The target was the DNA/RNA-binding protein Alba: MTEATNAVLIGKKPIMNYVLACITNFHAGAKEVSIKARGRSISRAIDVAEVVRHRFLPDAKIKRISIGTDQFLPMDSDEGTQGGTNVSTIEITLTR

The starting design was an 87-residue minibinder: NEDDENGPEGRPMDEEEALRVIDSLPLSFRQQLMAYVAKISAKPLSPKETRRAARAAAKKLHKRYPKASVVSLTRLLRLLLKLKANQ

The two are predicted to dock like this:
Amino acid sequence: MTEATNAVLIGKKPIMNYVLACITNFHAGAKEVSIKARGRSISRAIDVAEVVRHRFLPDAKIKRISIGTDQFLPMDSDEGTQGGTNVSTIEITLTR
Amino acid sequence: NEDDENGPEGRPMDEEEALRVIDSLPLSFRQQLMAYVAKISAKPLSPKETRRAARAAAKKLHKRYPKASVVSLTRLLRLLLKLKANQ
């Protein structure tokens, strides 16, 4: 089992690493695999999901796509609520 | 590094080459290929044992799909197993 579920966190490795992680989780018996990414890795997460679905597991379905924003604000900032760094997020859940 | 591991005569199969080989295979065969990857990677094997297991799996797969050579399948399996190990 990966993290809490079968999550694959998209980083800087080749796309094929993450594709393989998804596929082998399904082959090991997982019913769902989540592909998570932040910021510039979001497009890579979509690429991974599409390669998995189109080239390896055509019966897999996109169960859910969740988007969001993570925010880095200084906790001790007394200068009011000034802008922090916002980072877009995505979680793509594939099911078989 | 990659150059040291491959030597002057052998290069690793790259991602695009791997996808081209996979695309040339029937879908059911791709499923069997991935089943072997999962089975081999589930065991705590040394690098030498992993290479031997990949070749053995390639021979079995070749018997079911003779158009794919044992050499090509072995190279593909070794790449996939290396990628799995890097997770």

The site on Alba was mostly helical, with a nonpolar patch of Met16, Leu20, Ile23 and Phe56 accompanied by polar Asn17, Thr24, His27 and Arg55. All structures and effects here came from structure prediction, not measurement. Each design was compared with the parent sequence, the best one up to that point. Below, residues belong to the binder unless assigned to Alba, the target.

Arg30Tyr replaced a helix 2 arginine that hydrogen-bonded to the backbone of Alba's Arg55. The substitution was expected to weaken binding. The variant could not be placed reliably, perhaps because tyrosine could not reproduce the bond made by the long, flexible arginine.

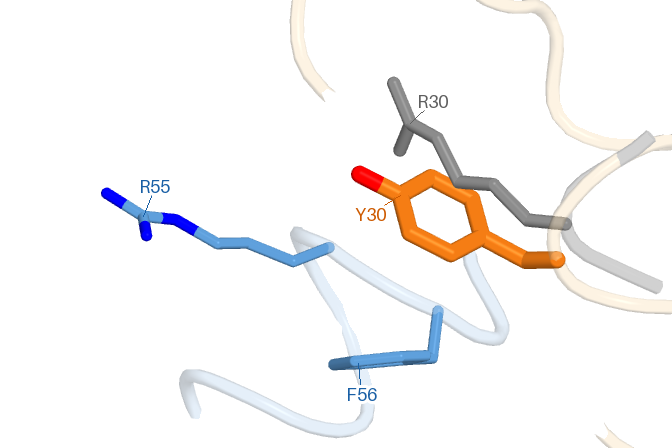
Arg30Tyr overlaid on the parent's pose, with the old side chain gray, the new one orange, and target Arg55 and Phe56 blue. The close-ups each come from a single predicted structure, whose polar contacts are dashed; the description keeps to bonds found in a majority of the models.

Leu83Ile altered a helix 4 leucine resting on Alba's Met16, Asn17 and Leu20. According to the prediction, the binder held the target no better or worse. Isoleucine touched the same residues, and leucine stayed.

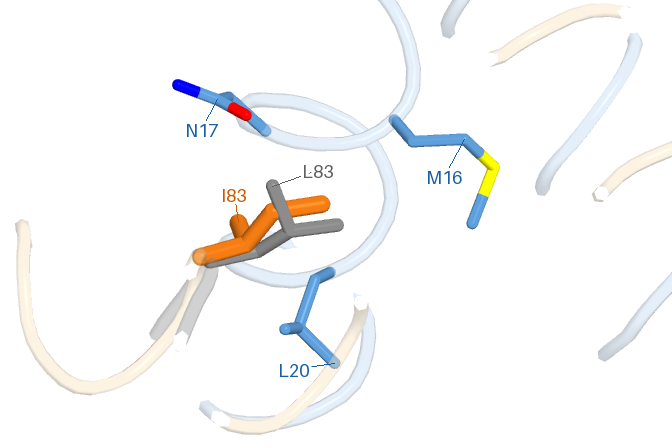
Leu83Ile beside target Met16, Asn17 and Leu20.

Ile22Thr+Ala35Gly changed a helix 1 contact with Alba's Phe56 and a helix 2 alanine that grazed Alba's His27. The modelled complex showed impaired binding and had no dependable arrangement. Threonine may have weakened nonpolar packing, or glycine may have loosened the helix.

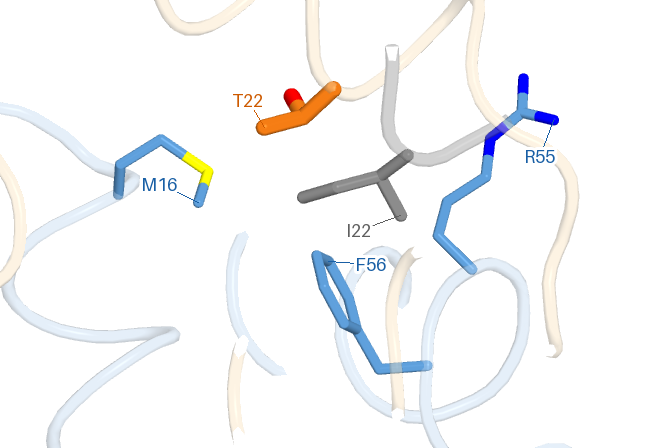
Ile22Thr beside target Met16, Arg55 and Phe56.

Leu19Asp put a charge in helix 1, where leucine lay against Alba's Met16 and Arg55. It was expected to leave binding as it was. A new salt bridge to target Arg55 apparently offset the packing that both position 19 and Glu15 lost on target Met16. Leucine was retained.

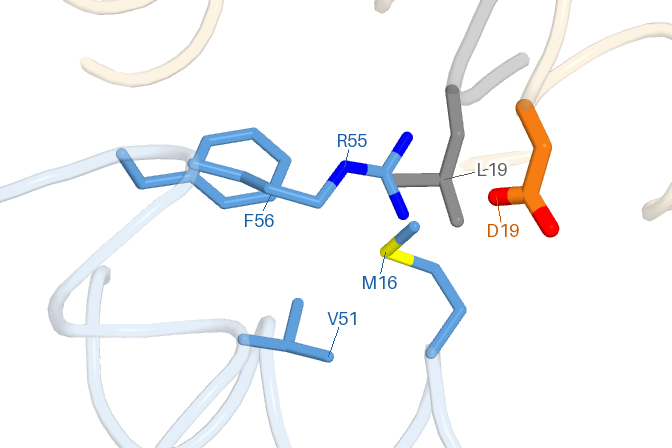
Leu19Asp beside target Met16, Val51, Arg55 and Phe56.

Ala38Phe enlarged a helix 2 residue that touched only Alba's His27. According to the prediction, it made the binder better at holding the target. The ring reached Alba's Ile23, Thr24 and His27, probably covering surface that a methyl group left exposed. This design became the parent sequence.

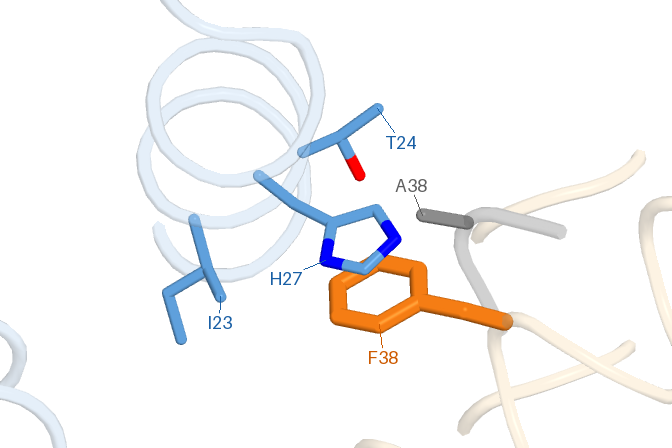
Ala38Phe beside target Ile23, Thr24 and His27.

Phe38Tyr+Leu83Phe added a hydroxyl to that ring and enlarged the residue on Alba's Met16, Asn17 and Leu20. Following these substitutions, the modelled complex showed impaired binding. Tyr38 kept only target His27, while Phe83 added target Pro14 and a backbone hydrogen bond to target Asn17. Either lost packing or awkward bulk could have been responsible.

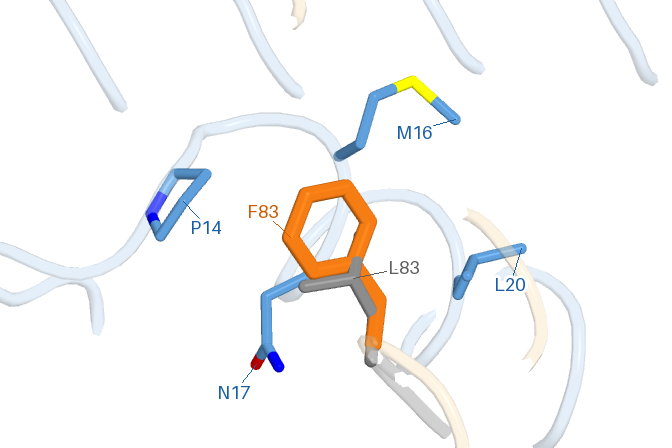
Leu83Phe beside target Pro14, Met16, Asn17 and Leu20.

Glu15Leu+Leu19Asn changed helix 1, where Glu15 now touched Alba's Pro14 and Ile15, hydrogen-bonding to the latter's backbone, and Leu19 touched Alba's Met16. The pair was expected to weaken binding. Leu15 met target Pro14 and Met16, and Asn19 lay against target Arg55. Leucine's side chain cannot form hydrogen bonds, a plausible cost, though neither substitution was tested alone.

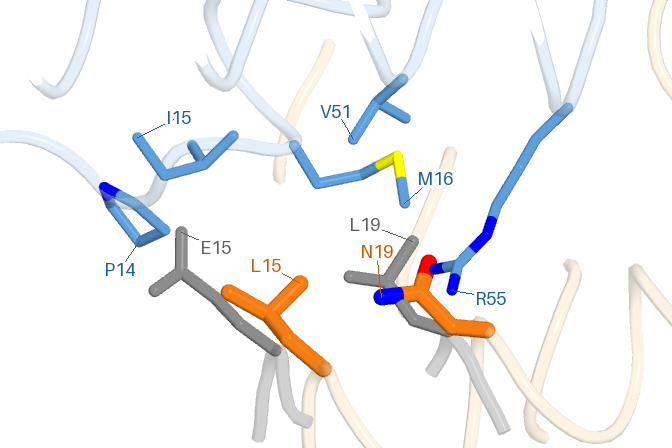
Glu15Leu+Leu19Asn beside target Pro14, Ile15, Met16, Val51 and Arg55.

Glu15Asp shortened the same glutamate, next to Alba's Pro14 and Ile15, while preserving its charge. The prediction had the binder holding the target better. Aspartate kept the packing and hydrogen-bonded to the backbones of both target Ile15 and Met16, although Leu80 and Leu83 lost target Leu20. Backbone NH groups at the start of a helix lack partners within it, and the shorter carboxylate probably capped Alba's helix more neatly. Asp15 was carried forward.

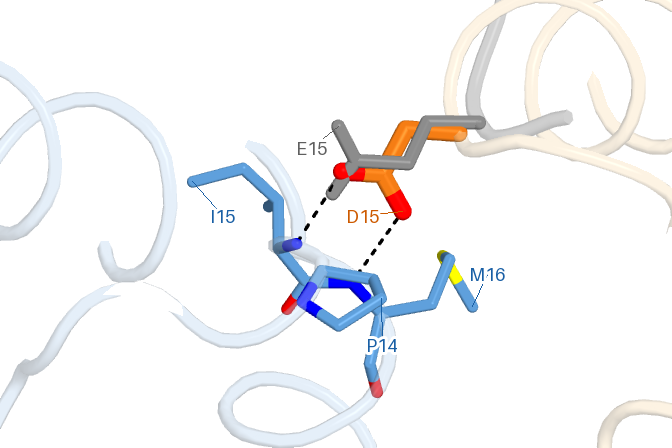
Glu15Asp beside target Pro14, Ile15 and Met16.

Asp15Tyr exchanged that backbone-bonded carboxylate for an aromatic ring. The computed complex showed severely impaired binding. Tyrosine made no lasting contact with Alba, consistent with the helix end preferring a compact, charged acceptor.

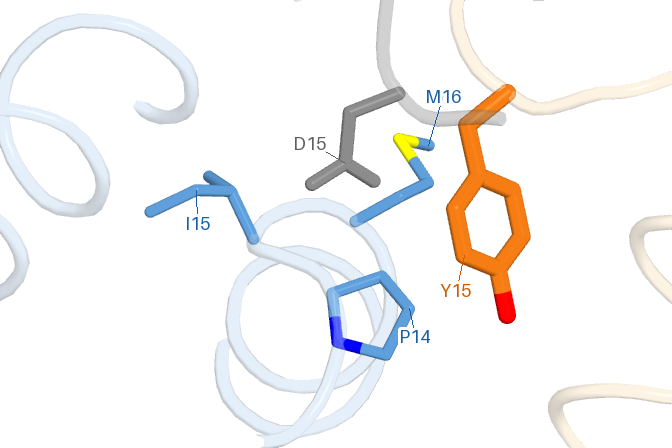
Asp15Tyr with target Pro14, Ile15 and Met16.

Leu83Phe+Lys84Ser changed helix 4 neighbours, the leucine touching Alba's Met16 and Asn17 and the lysine touching its Thr24. Together they were expected to weaken binding. Phe83 again added target Pro14, but Ser84 only brushed target Leu20, and Gln87 lost its hydrogen bond to the backbone of target Asn17. The ring may have displaced the binder's tail, or serine may have been too short to pack.

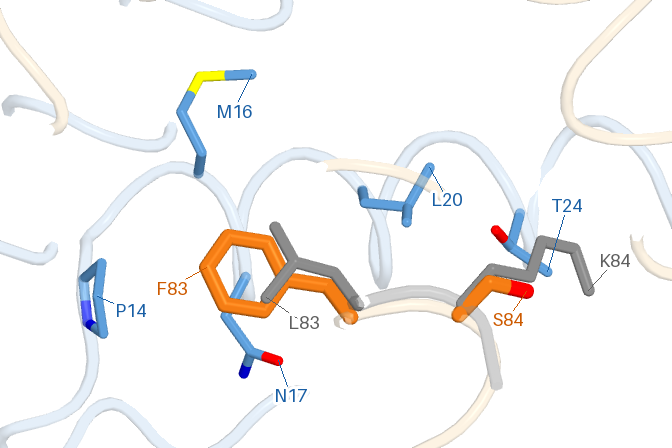
Leu83Phe+Lys84Ser beside target Pro14, Met16, Asn17, Leu20 and Thr24.

Lys84Tyr replaced only the lysine on Alba's Thr24. According to the prediction, it made the binder worse at holding the target. Tyrosine touched both target Leu20 and Thr24, so the contacts did not explain the decline.

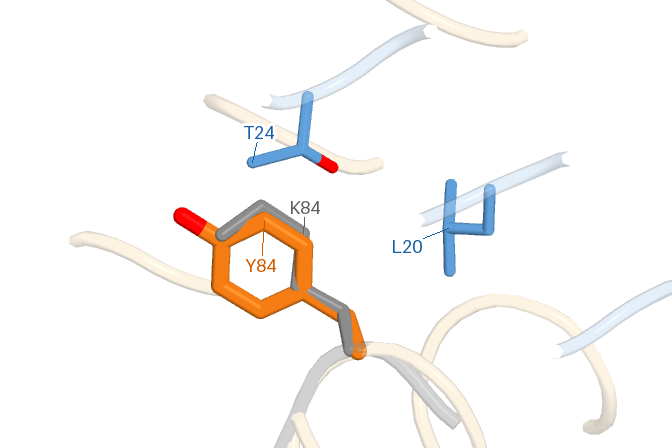
Lys84Tyr beside target Leu20 and Thr24.

Leu83Ile returned, now in a parent sequence whose leucine touched Alba's Met16 and Asn17. Following the substitution, the modelled complex showed improved binding. Ile83 kept those contacts, and both it and Leu80 regained target Leu20, while Lys84 left target Thr24. The earlier parent already had these contacts with target Leu20, which may explain why the same substitution had been neutral there. Ile83 was kept.

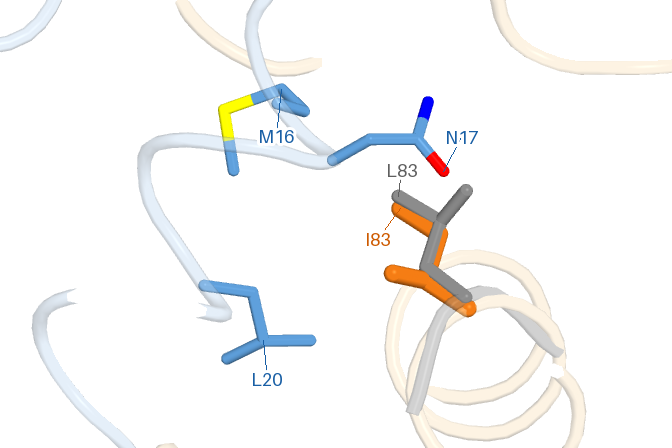
Leu83Ile beside target Met16, Asn17 and Leu20.

Leu33Val trimmed a helix 2 residue with no persistent contact with Alba. Binding was expected to remain as it was. Valine also stayed off the interface, the likely reason, although Leu19 lost target Met16. The substitution was not adopted.

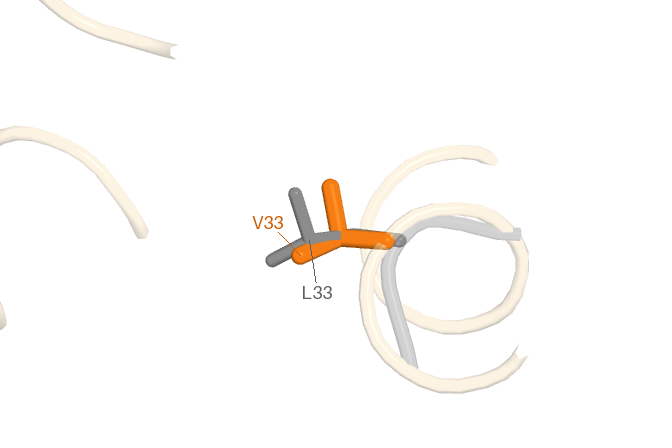
Leu33Val, with no target residue near enough to draw.

Phe29Ile+Leu80Phe changed a helix 2 residue lacking stable target contact and a helix 4 leucine on Alba's Leu20. According to the prediction, the binder held the target better. Ile29 remained uninvolved, while Phe80 spanned Alba's Met16, Leu20 and Phe56. Ile22 gained packing on target Met16 as Asp15 lost it, and Asp23 stopped packing against target Arg55. Fuller coverage of the nonpolar patch was a plausible cause, but an indirect effect of Ile29 could not be excluded. Both entered the parent sequence.

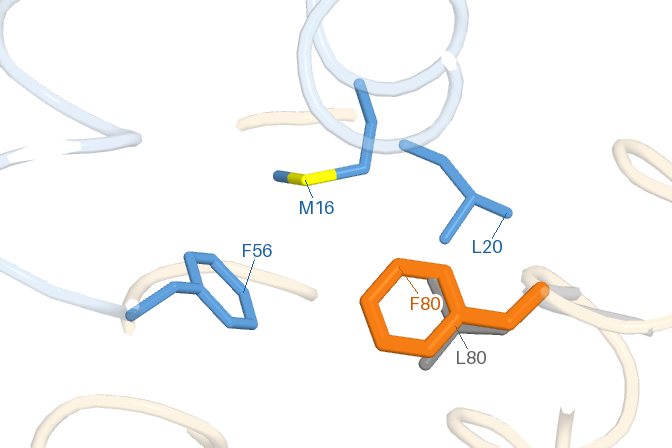
Leu80Phe beside target Met16, Leu20 and Phe56.

Phe38Tyr, this time alone, modified the ring on Alba's Ile23, Thr24 and His27. The modelled complex showed unchanged binding, and phenylalanine stayed. Tyrosine touched only target His27, suggesting that a ring against that residue was enough. This also cast suspicion on Phe83 in the earlier Phe38Tyr+Leu83Phe design, although the parent sequence had since changed.

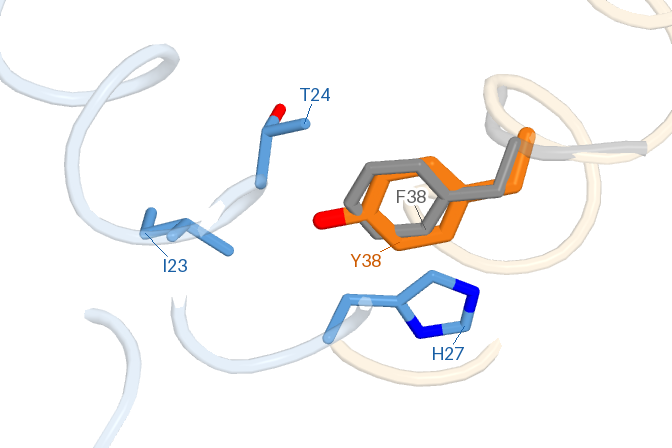
Phe38Tyr beside target Ile23, Thr24 and His27.

Asp15Tyr+Met34Tyr replaced the aspartate bonded to the backbones of Alba's Ile15 and Met16, and a helix 2 methionine on its Phe56. The pair was expected to weaken binding greatly. Tyr15 touched target Met16 without those hydrogen bonds. Tyr34 reached Alba's Ile23, Phe56 and Leu57 and bonded to the backbone of target Phe56, while packing shifted along binder helix 1. Since Asp15Tyr alone had been very damaging, it probably dominated, leaving the effect of Tyr34 unknown.

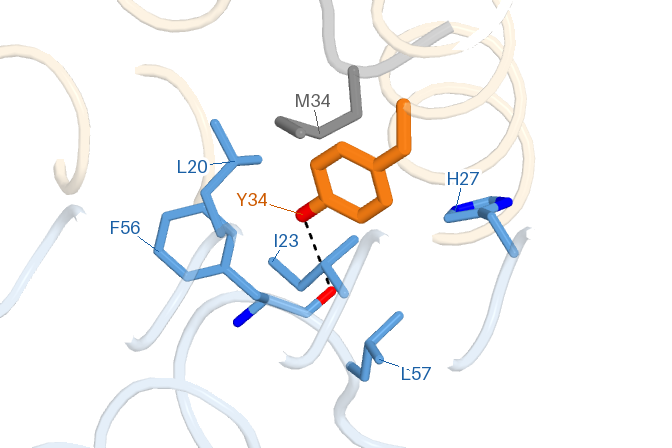
Met34Tyr beside target Leu20, Ile23, His27, Phe56 and Leu57.

The best design overall carried Glu15Asp+Phe29Ile+Ala38Phe+Leu80Phe+Leu83Ile. It was predicted to bind far better than the start, with a confidently modelled interface.

Its sequence was: NEDDENGPEGRPMDDEEALRVIDSLPLSIRQQLMAYVFKISAKPLSPKETRRAARAAAKKLHKRYPKASVVSLTRLLRLFLKIKANQ

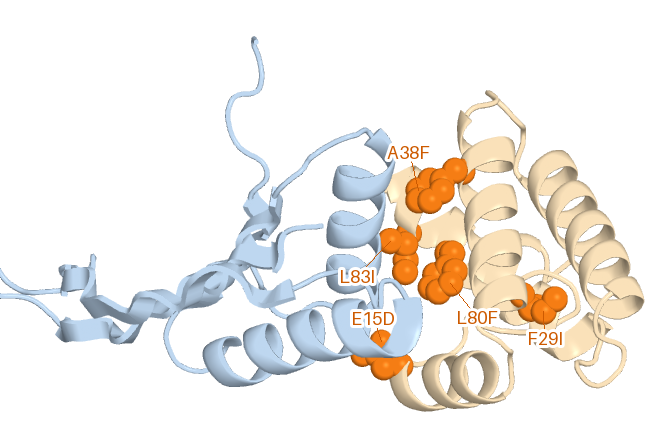
The whole final complex, with Alba pale blue, the binder pale orange, and side chains that differ from the start as orange spheres.

Against Alba, the predictions favored nonpolar packing supported by hydrogen bonds to the target's backbone. The preferred polar anchors were a short carboxylate at binder position 15, facing target Ile15 and Met16, and arginine at 30, facing target Arg55. For packing, they favored an aromatic ring at 38 against target His27 and, in the later background, isoleucine at 83 against target Met16, Asn17 and Leu20. Phenylalanine at 80, tested only with Ile29, covered the nonpolar patch alongside Ile22 and Met34. Position 19 accepted either leucine or a salt-bridging aspartate.

The predictions argued against tyrosine at 30, at 84 and especially at 15. Phenylalanine at 83 and the pairs Ile22Thr+Ala35Gly and Glu15Leu+Leu19Asn also looked unfavorable, though that evidence came only from combined substitutions. A larger side chain that touched more of Alba did not reliably improve predicted binding.